User: The target is a PAS domain-containing protein with this sequence: MFPDRLFKLAPLISPEMDCTEVTSADQLERPELRELFRLWKSKAGDRTAPSRTDIDVIELKPWLPHILLVDLMEQQADVRFRVIGTWIAEQVGRDDTGKTISEIGGTDRGKRILEEYYLAAIRFAPYRSCGTFFASAGAKSHLQAERLILPLSEDGRRCNKILSAIYFLNTDL

The starting minibinder has this sequence: MTKNEIKYAYALILIRIKYKSAKKDKELRKALLELFDEVKDEAKAKGLKIDFKDIKERILAAR

Backbone model:
Amino acid sequence: MFPDRLFKLAPLISPEMDCTEVTSADQLERPELRELFRLWKSKAGDRTAPSRTDIDVIELKPWLPHILLVDLMEQQADVRFRVIGTWIAEQVGRDDTGKTISEIGGTDRGKRILEEYYLAAIRFAPYRSCGTFFASAGAKSHLQAERLILPLSEDGRRCNKILSAIYFLNTDL
Amino acid sequence: MTKNEIKYAYALILIRIKYKSAKKDKELRKALLELFDEVKDEAKAKGLKIDFKDIKERILAAR
């Protein structure tokens, strides 16, 4: 019953987004995201999600420029950025590490992060999101990006952090 | 909190986020408040202890 209502919440996301649960690495187009999903799943074992400390930062090195790591600020209905990869900061044009989305101010990118990350937290499951990239810096705002959204849990009962990675789909020839 | 209570609490947070972002869409805001009431009724039927009055106040304050 409640899972059916969660599916009805998903269509309220921007029409430019494709946000689906990931049950297999084959659902991901970017090879880098397939490997990150496999790492995450390996660290979870039989649990729904690994904890933050189950994944050593050294193990994330291949993806680090493309990583977002956030805390879900449940009482504020917000997220706080703990890690922003250097590639992401370059595309956005600033490094907002340590800030919440509310502190940064209302942007289409921030609004989408809030919606997608809390959807993944409700489902307590990994999600794939695909849509326009919301770069603040000019021409790249129309690029399509693939985002992997991975729940992390400290208590095994709720998603309290998100590990995410972002890559462009529109590859140059 | 139980796993069900967490799921319902997060669903209400998502409604609050979407309500704030739908500032210029009266029909969507109306639908989100109706969804809030449906989620509330389901949670109450399951006996879940969630402060729906506080959450609704936070939603409506988002304007």

All structures and outcomes here are computed predictions, not measurements.

What does the binder edit Y10F do?

Model: Binder Tyr10, in helix 1, lies against target Glu74, Ala121 and Ile122 and hydrogen-bonds to Glu74 and the backbone of Cys159. The mutant ranks about the same, so the starting design remains the parent, the best design so far and the one that takes the next edit. Phenylalanine keeps the ring without the hydroxyl, but its placement is too uncertain to show which contacts survive.

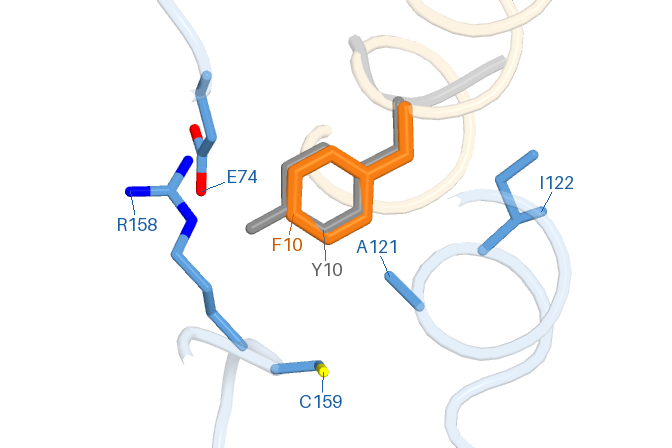
Y10F is shown with target Glu74, Ala121, Ile122 and Cys159, with the old side chain gray, the new one orange and target residues blue. In every panel, a dashed line is a polar contact in that particular model; the description keeps to bonds found in a majority of the models.

User: What about E38A?

Model: Binder Glu38, in helix 2, only grazes target Arg5. Predicted binding is essentially unchanged, and the edit is not kept. Alanine makes no lasting contact, while binder Tyr10 picks up target Arg158 and binder Leu35 picks up target Leu12. The glutamate probably contributes little here.

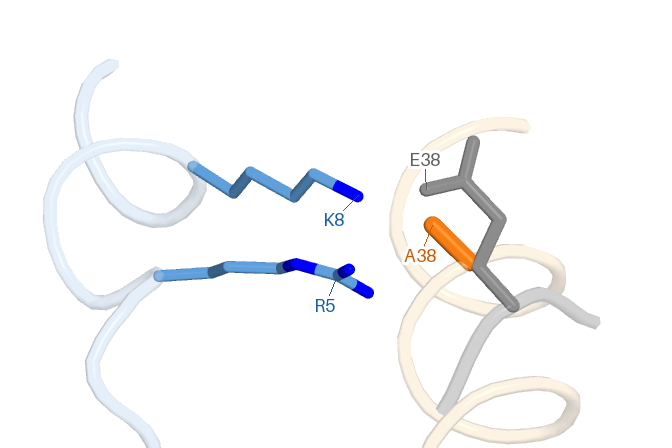
E38A is shown with target Arg5 and Lys8.

User: How does L28K fare?

Model: Binder Leu28, in helix 2, just brushes target Leu12. The mutant ranks far better and becomes the parent. Lys28 has no steady partner on the target, and binder Lys7 and Ala11 lose contact with target Phe2, so the contacts do not explain the gain. One possibility is that a charged side chain suits this peripheral position better than a hydrophobic one.

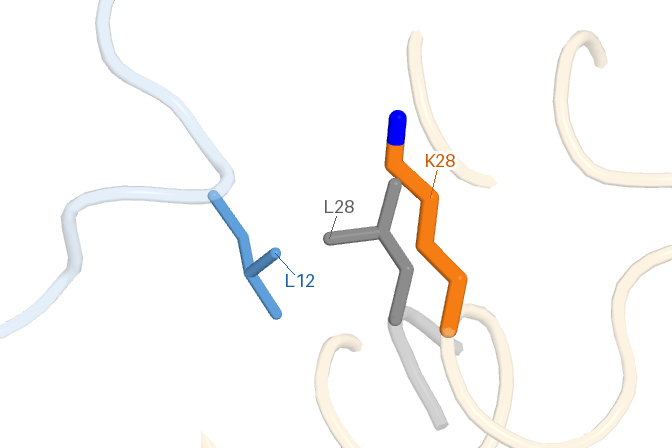
L28K is shown with target Leu12.

User: What happens with I17L?

Model: Binder Ile17, in helix 1, rests on target Ala77, Leu114 and Tyr118. The edit is predicted to destabilize the complex greatly and is dropped. No reliable pose emerges. Leucine has the same size and a similar hydrophobicity but branches farther from the backbone, which suggests that this patch is sensitive to shape.

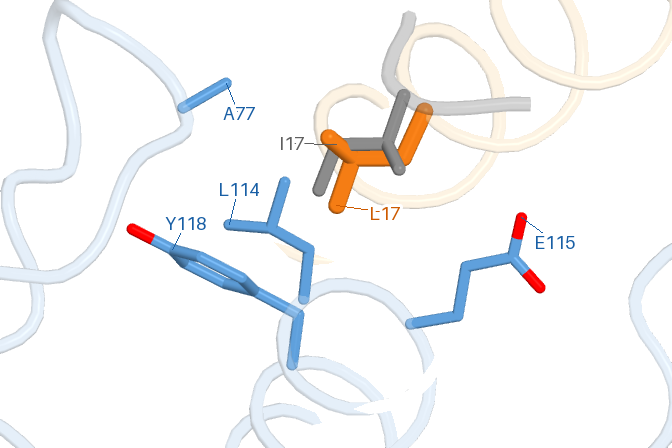
I17L is shown with target Ala77, Leu114, Glu115 and Tyr118.

User: And K3Y?

Model: Binder Lys3, near the beginning of helix 1, lies against target Arg157. This mutant ranks far worse, so lysine stays. Tyr3 gives up that contact and only skims target Pro3. A rigid ring may be unable to follow the target loop as a slender, flexible lysine can.

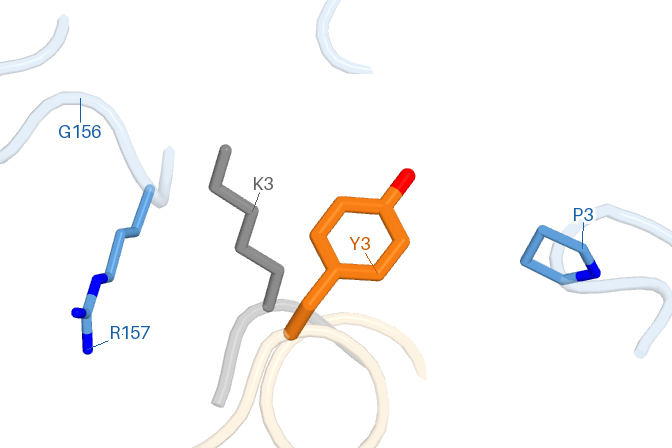
K3Y is shown with target Pro3, Gly156 and Arg157.

User: What does I6N do?

Model: Binder Ile6, in helix 1, sits against target Arg157 and Arg158. The mutant is predicted to bind more tightly and becomes the parent. Asn6 still touches Arg158 and now hydrogen-bonds to the Arg157 backbone. Binder Lys3 also gains a hydrogen bond to target Thr48, and binder Tyr10 adds contacts with target Leu72 and Tyr118. The small amide probably suits this polar loop because it can pair with the backbone, which an isoleucine side chain cannot.

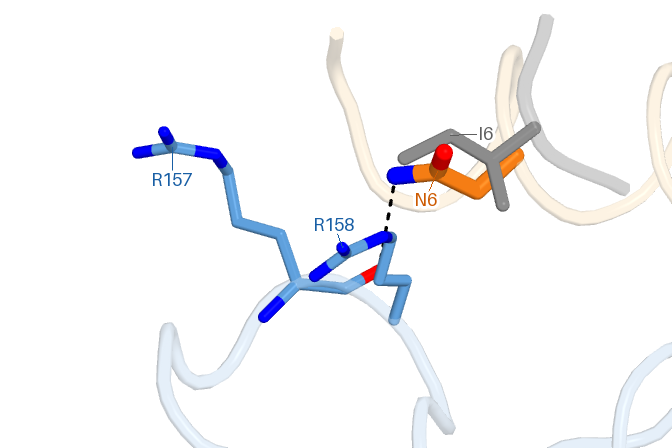
I6N is shown with target Arg157 and Arg158.

User: How about L14R?

Model: Binder Leu14, in helix 1, nestles among target Leu12, Glu115, Tyr118 and Ile122. The mutant underperforms badly in silico and is set aside. Its binding geometry is uncertain, but a long, charged side chain is probably a poor match for this mostly hydrophobic site, even with a glutamate nearby.

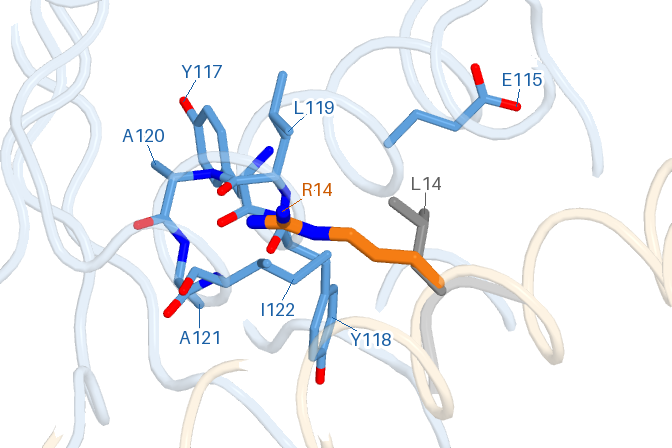
L14R is laid onto the parent's pose, with target Glu115, Tyr118, Leu119 and Ile122.

User: What comes of Y10L?

Model: Binder Tyr10 now touches target Leu72, Glu74, Tyr118, Ala121, Ile122 and Cys159, with hydrogen bonds to Glu74 and the Cys159 backbone. The mutant is predicted to bind much more weakly, and the parent stands. Leu10 still meets target Glu74, Tyr118, Ala121 and Ile122, but loses Leu72, Cys159 and the hydrogen bonds. Binder Arg16 gains a contact with target Gln76. Since phenylalanine is tolerated in the starting design, the missing ring is a likelier cause than the missing hydroxyl.

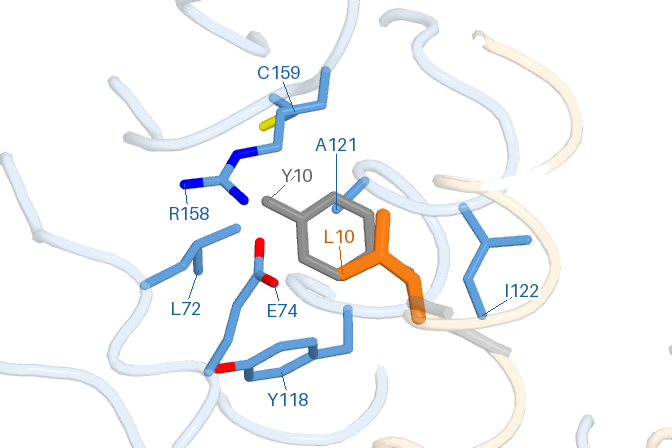
Y10L is shown with target Leu72, Glu74, Tyr118, Ile122 and Cys159.

User: What about K18N?

Model: Binder Lys18, in helix 1, forms a salt bridge with target Glu115, touches target Leu12 and hydrogen-bonds to its backbone. The mutant ranks worse and is not kept. Asn18 retains the Leu12 interactions and hydrogen-bonds to target Lys111, but the salt bridge is gone.

The binder also shifts. Its Asn6 and Ala9 meet target Ile122, and its Tyr10 bonds to the backbone of target Glu115. Meanwhile, binder Lys3 leaves target Thr48 and Arg157, and binder Asn6 loses its bond to that loop. The charge pair may help hold the whole helix in register.

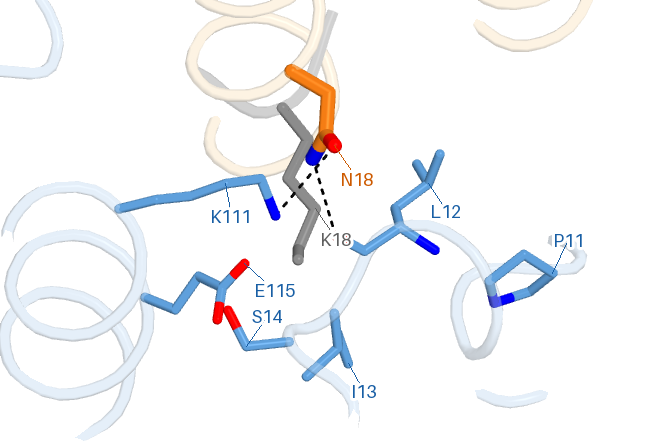
K18N is shown with target Leu12, Lys111 and Glu115.

User: How does L14A fare?

Model: Binder Leu14 occupies the space between target Leu12, Glu115, Tyr118 and Ile122. The edit is predicted to destabilize the complex severely, so leucine is retained. The mutant cannot be placed with confidence, but alanine's methyl group is probably too small to fill that space.

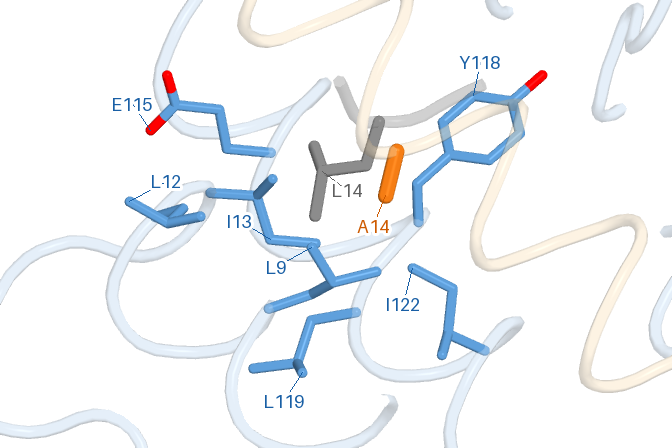
L14A is shown with target Leu12, Glu115, Tyr118 and Ile122.

User: And N4E?

Model: Binder Asn4, in helix 1, has no consistent contact with the target. The mutant outperforms the parent in silico and replaces it. Glu4 has no steady partner either, although neighbouring binder Lys3 now reaches target Phe124. The benefit may be indirect, since a negative charge near a helix's N-terminus generally steadies that helix.

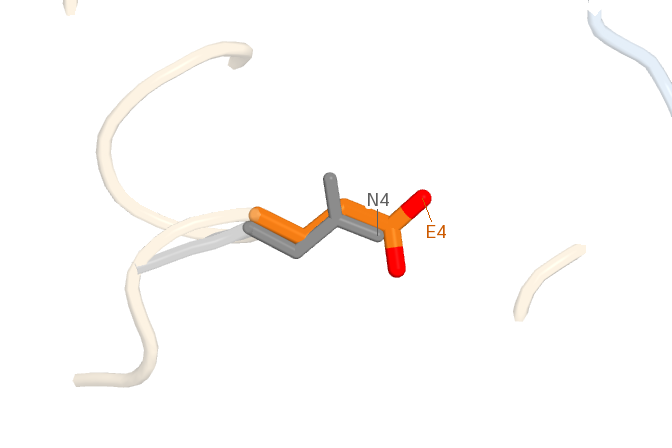
N4E is shown with no target residue close enough to be drawn.

User: What does Y10M do?

Model: Binder Tyr10 contacts target Leu72, Glu74, Tyr118, Ala121 and Ile122, and hydrogen-bonds to Glu74 and the Cys159 backbone. The mutant ranks far worse and is dropped. Met10 keeps only the packing against target Glu74, Ala121 and Ile122. Binder Lys3 loses target Thr48 and Phe124, and binder Asn6 loses its bond to target Arg157. A new contact from binder Lys18 to target Ile13 and a salt bridge from binder Glu38 to target Arg5 do not make up the difference. As with leucine, hydrophobicity seems insufficient without a flat ring.

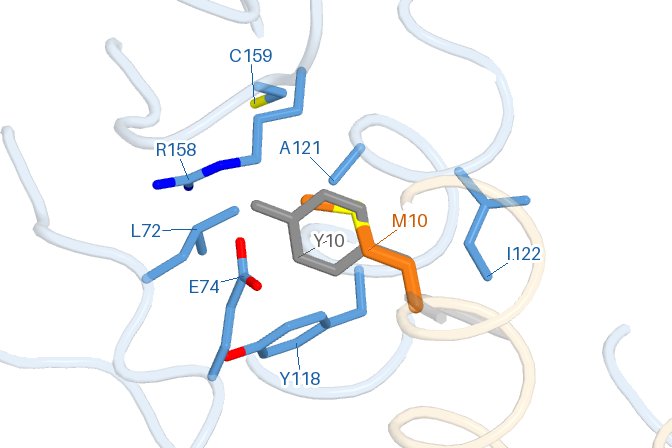
Y10M is shown with target Leu72, Glu74, Tyr118, Ala121 and Ile122.

User: What happens with L35R?

Model: Binder Leu35, in helix 2, leans on target Lys8 and Leu12. The mutant is predicted to bind more weakly, leaving the parent in place. Arg35 lies against target Pro11 and Leu12, and binder Lys7, Tyr8 and Ala11 gain target Phe7. However, binder Lys3 loses target Phe124, binder Tyr10 loses target Leu72, and binder Glu38 loses a salt bridge to target Lys8. A bulky charged group beside this nonpolar patch may disturb the fit elsewhere.

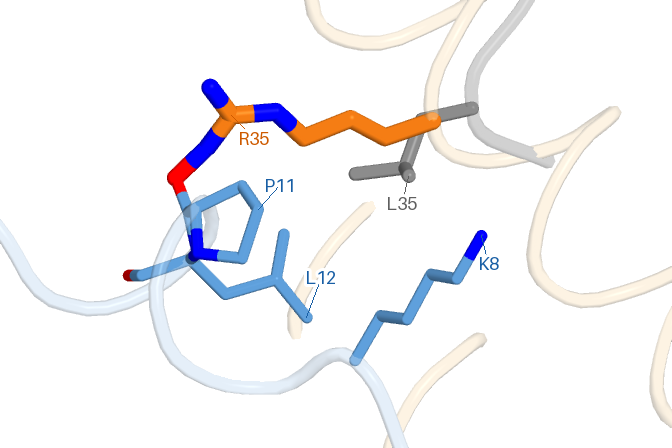
L35R is shown with target Lys8, Pro11 and Leu12.

User: How about I55Y?

Model: Binder Ile55, in helix 3, makes no sustained contact with the target. The edit is predicted to stabilize the complex and is carried forward. Tyr55 also stays off the interface. Binder Lys7 gains a salt bridge to target Asp4, while binder Tyr8, Ser21 and Glu38 lose target Leu6, Lys111 and Lys8, respectively. These mixed changes give no clear explanation, though the ring might alter how the binder's helices sit together.

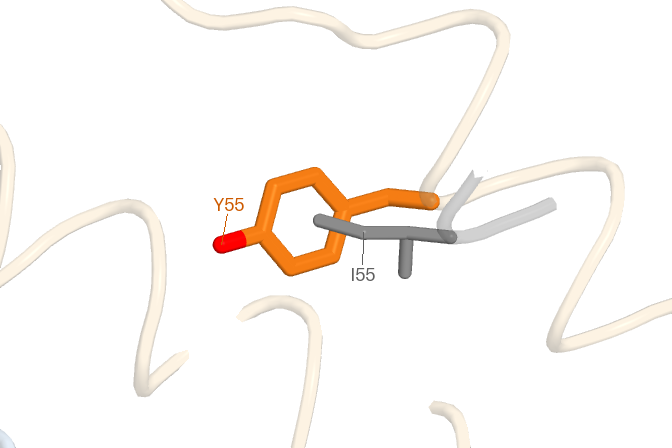
I55Y is shown with no target residue near enough to be drawn.

User: What comes of N6Q?

Model: Binder Asn6 hydrogen-bonds to the backbone of target Arg157 and touches target Arg158. The mutant underperforms by a wide margin in silico, so asparagine stays. Gln6 keeps the Arg158 contact but loses the hydrogen bond, and binder Lys7 loses its salt bridge to target Asp4. The extra methylene probably carries the amide past its backbone partner.

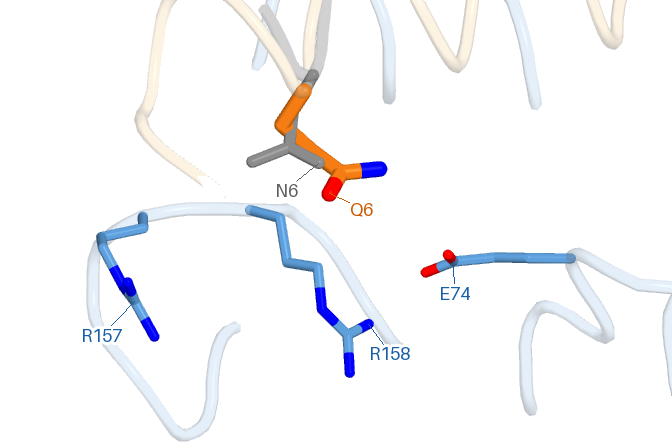
N6Q is shown with target Glu74, Arg157 and Arg158.

User: What does L14R do in the current parent?

Model: Binder Leu14 is still surrounded by target Leu12, Glu115, Tyr118 and Ile122. The mutant again ranks far worse and is discarded. It again has no dependable pose, and the edits kept in between seem to leave this site just as unsuited to a large, charged residue.

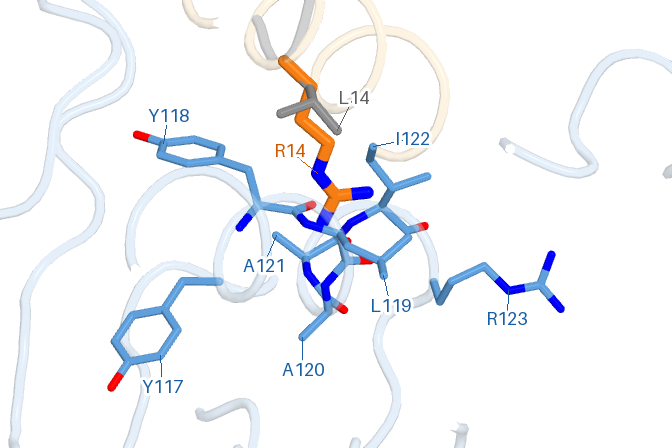
L14R is laid onto the parent's pose, with target Tyr118, Leu119, Ile122 and Arg123.

User: And Y10F in this parent?

Model: Binder Tyr10 touches target Glu74, Tyr118, Ala121, Ile122, Arg158 and Cys159, with hydrogen bonds to Glu74 and the Cys159 backbone. The mutant ranks about level with the parent, which is kept. Phe10 preserves most of the packing, trading target Cys159 for Leu72, but lacks the hydrogen bonds. The salt bridge from binder Lys7 to target Asp4 also disappears. Set beside leucine and methionine, this suggests that the aromatic ring does most of the work.

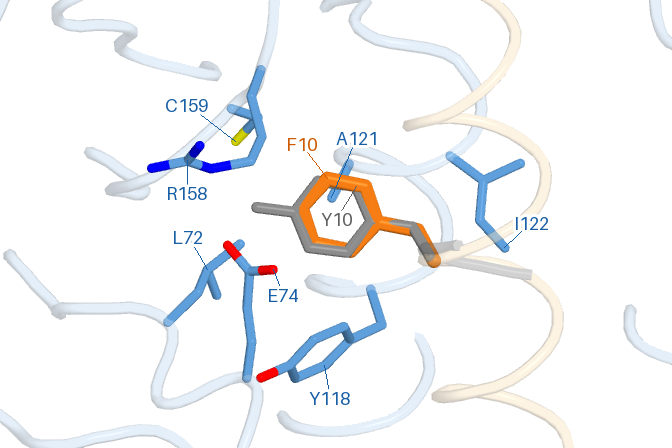
Y10F is shown with target Leu72, Glu74, Tyr118, Ile122 and Cys159.

User: How does L14N fare?

Model: Binder Leu14 sits against target Leu12, Glu115, Tyr118 and Ile122. The mutant is predicted to bind far more weakly and is not kept. Its pose is too uncertain to interpret. Asparagine is close to leucine in shape but polar, so together with alanine and arginine it points to a need for both nonpolar character and enough bulk.

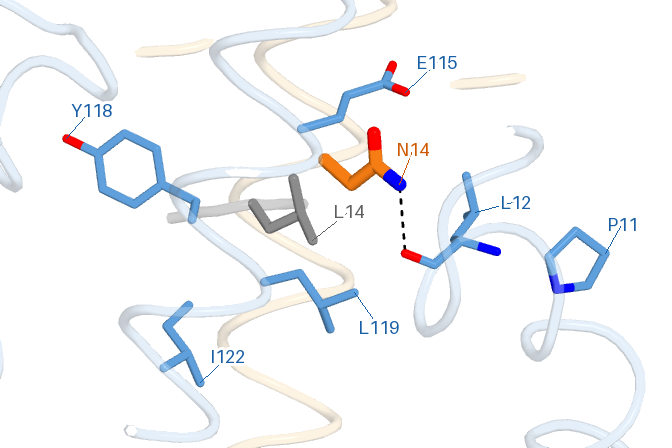
L14N is shown with target Leu12, Glu115, Tyr118 and Ile122.

User: Which design ranks best overall?

Model: The design carrying L28K, I6N, N4E and I55Y ranks far better than the start and has a confidently predicted interface. Its sequence is: MTKEENKYAYALILIRIKYKSAKKDKEKRKALLELFDEVKDEAKAKGLKIDFKDYKERILAAR

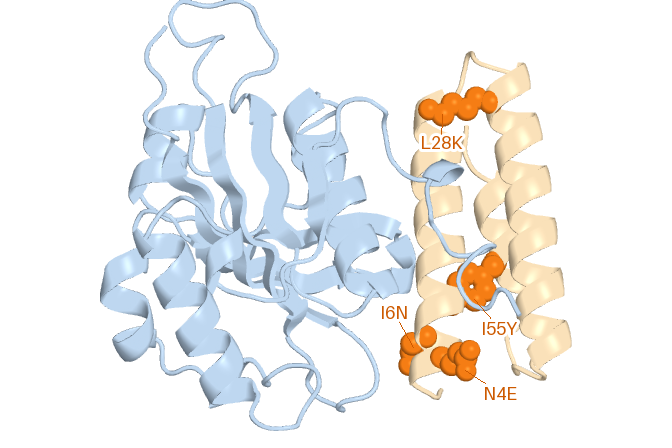
The whole final complex is shown with the target pale blue, the binder pale orange and the side chains that differ from the start as orange spheres.

User: What does this target want from a binder?

Model: The predictions favor a helix that lays a closely fitting hydrophobic face against the surface around target Tyr118 and Ile122. On the binder, that means an aromatic ring at position 10, either tyrosine or phenylalanine, with leucine at 14 and isoleucine at 17. Binder Tyr8, Ala11, Ile13 and Arg16 also touch the target, but their preferences are untested.

Polar contacts flank this core. At one end, the predictions favor binder Lys3 against target Thr48, Phe124 and Arg157, and the short amide of binder Asn6 at the Arg157 backbone. At the other, they favor binder Lys18 paired with target Glu115, while nonpolar binder Leu35 covers target Pro11 and Leu12. Outside the interface, binder Glu4, Lys28 and Tyr55 are favored, probably for indirect reasons.

The predictions argue against leucine or methionine at binder position 10, and against tiny, polar or charged residues at 14. They also disfavor tyrosine at 3, asparagine at 18 and arginine at 35. Even the conservative edits I17L and N6Q carry large predicted costs, so side-chain shape and length appear to matter as well as chemistry.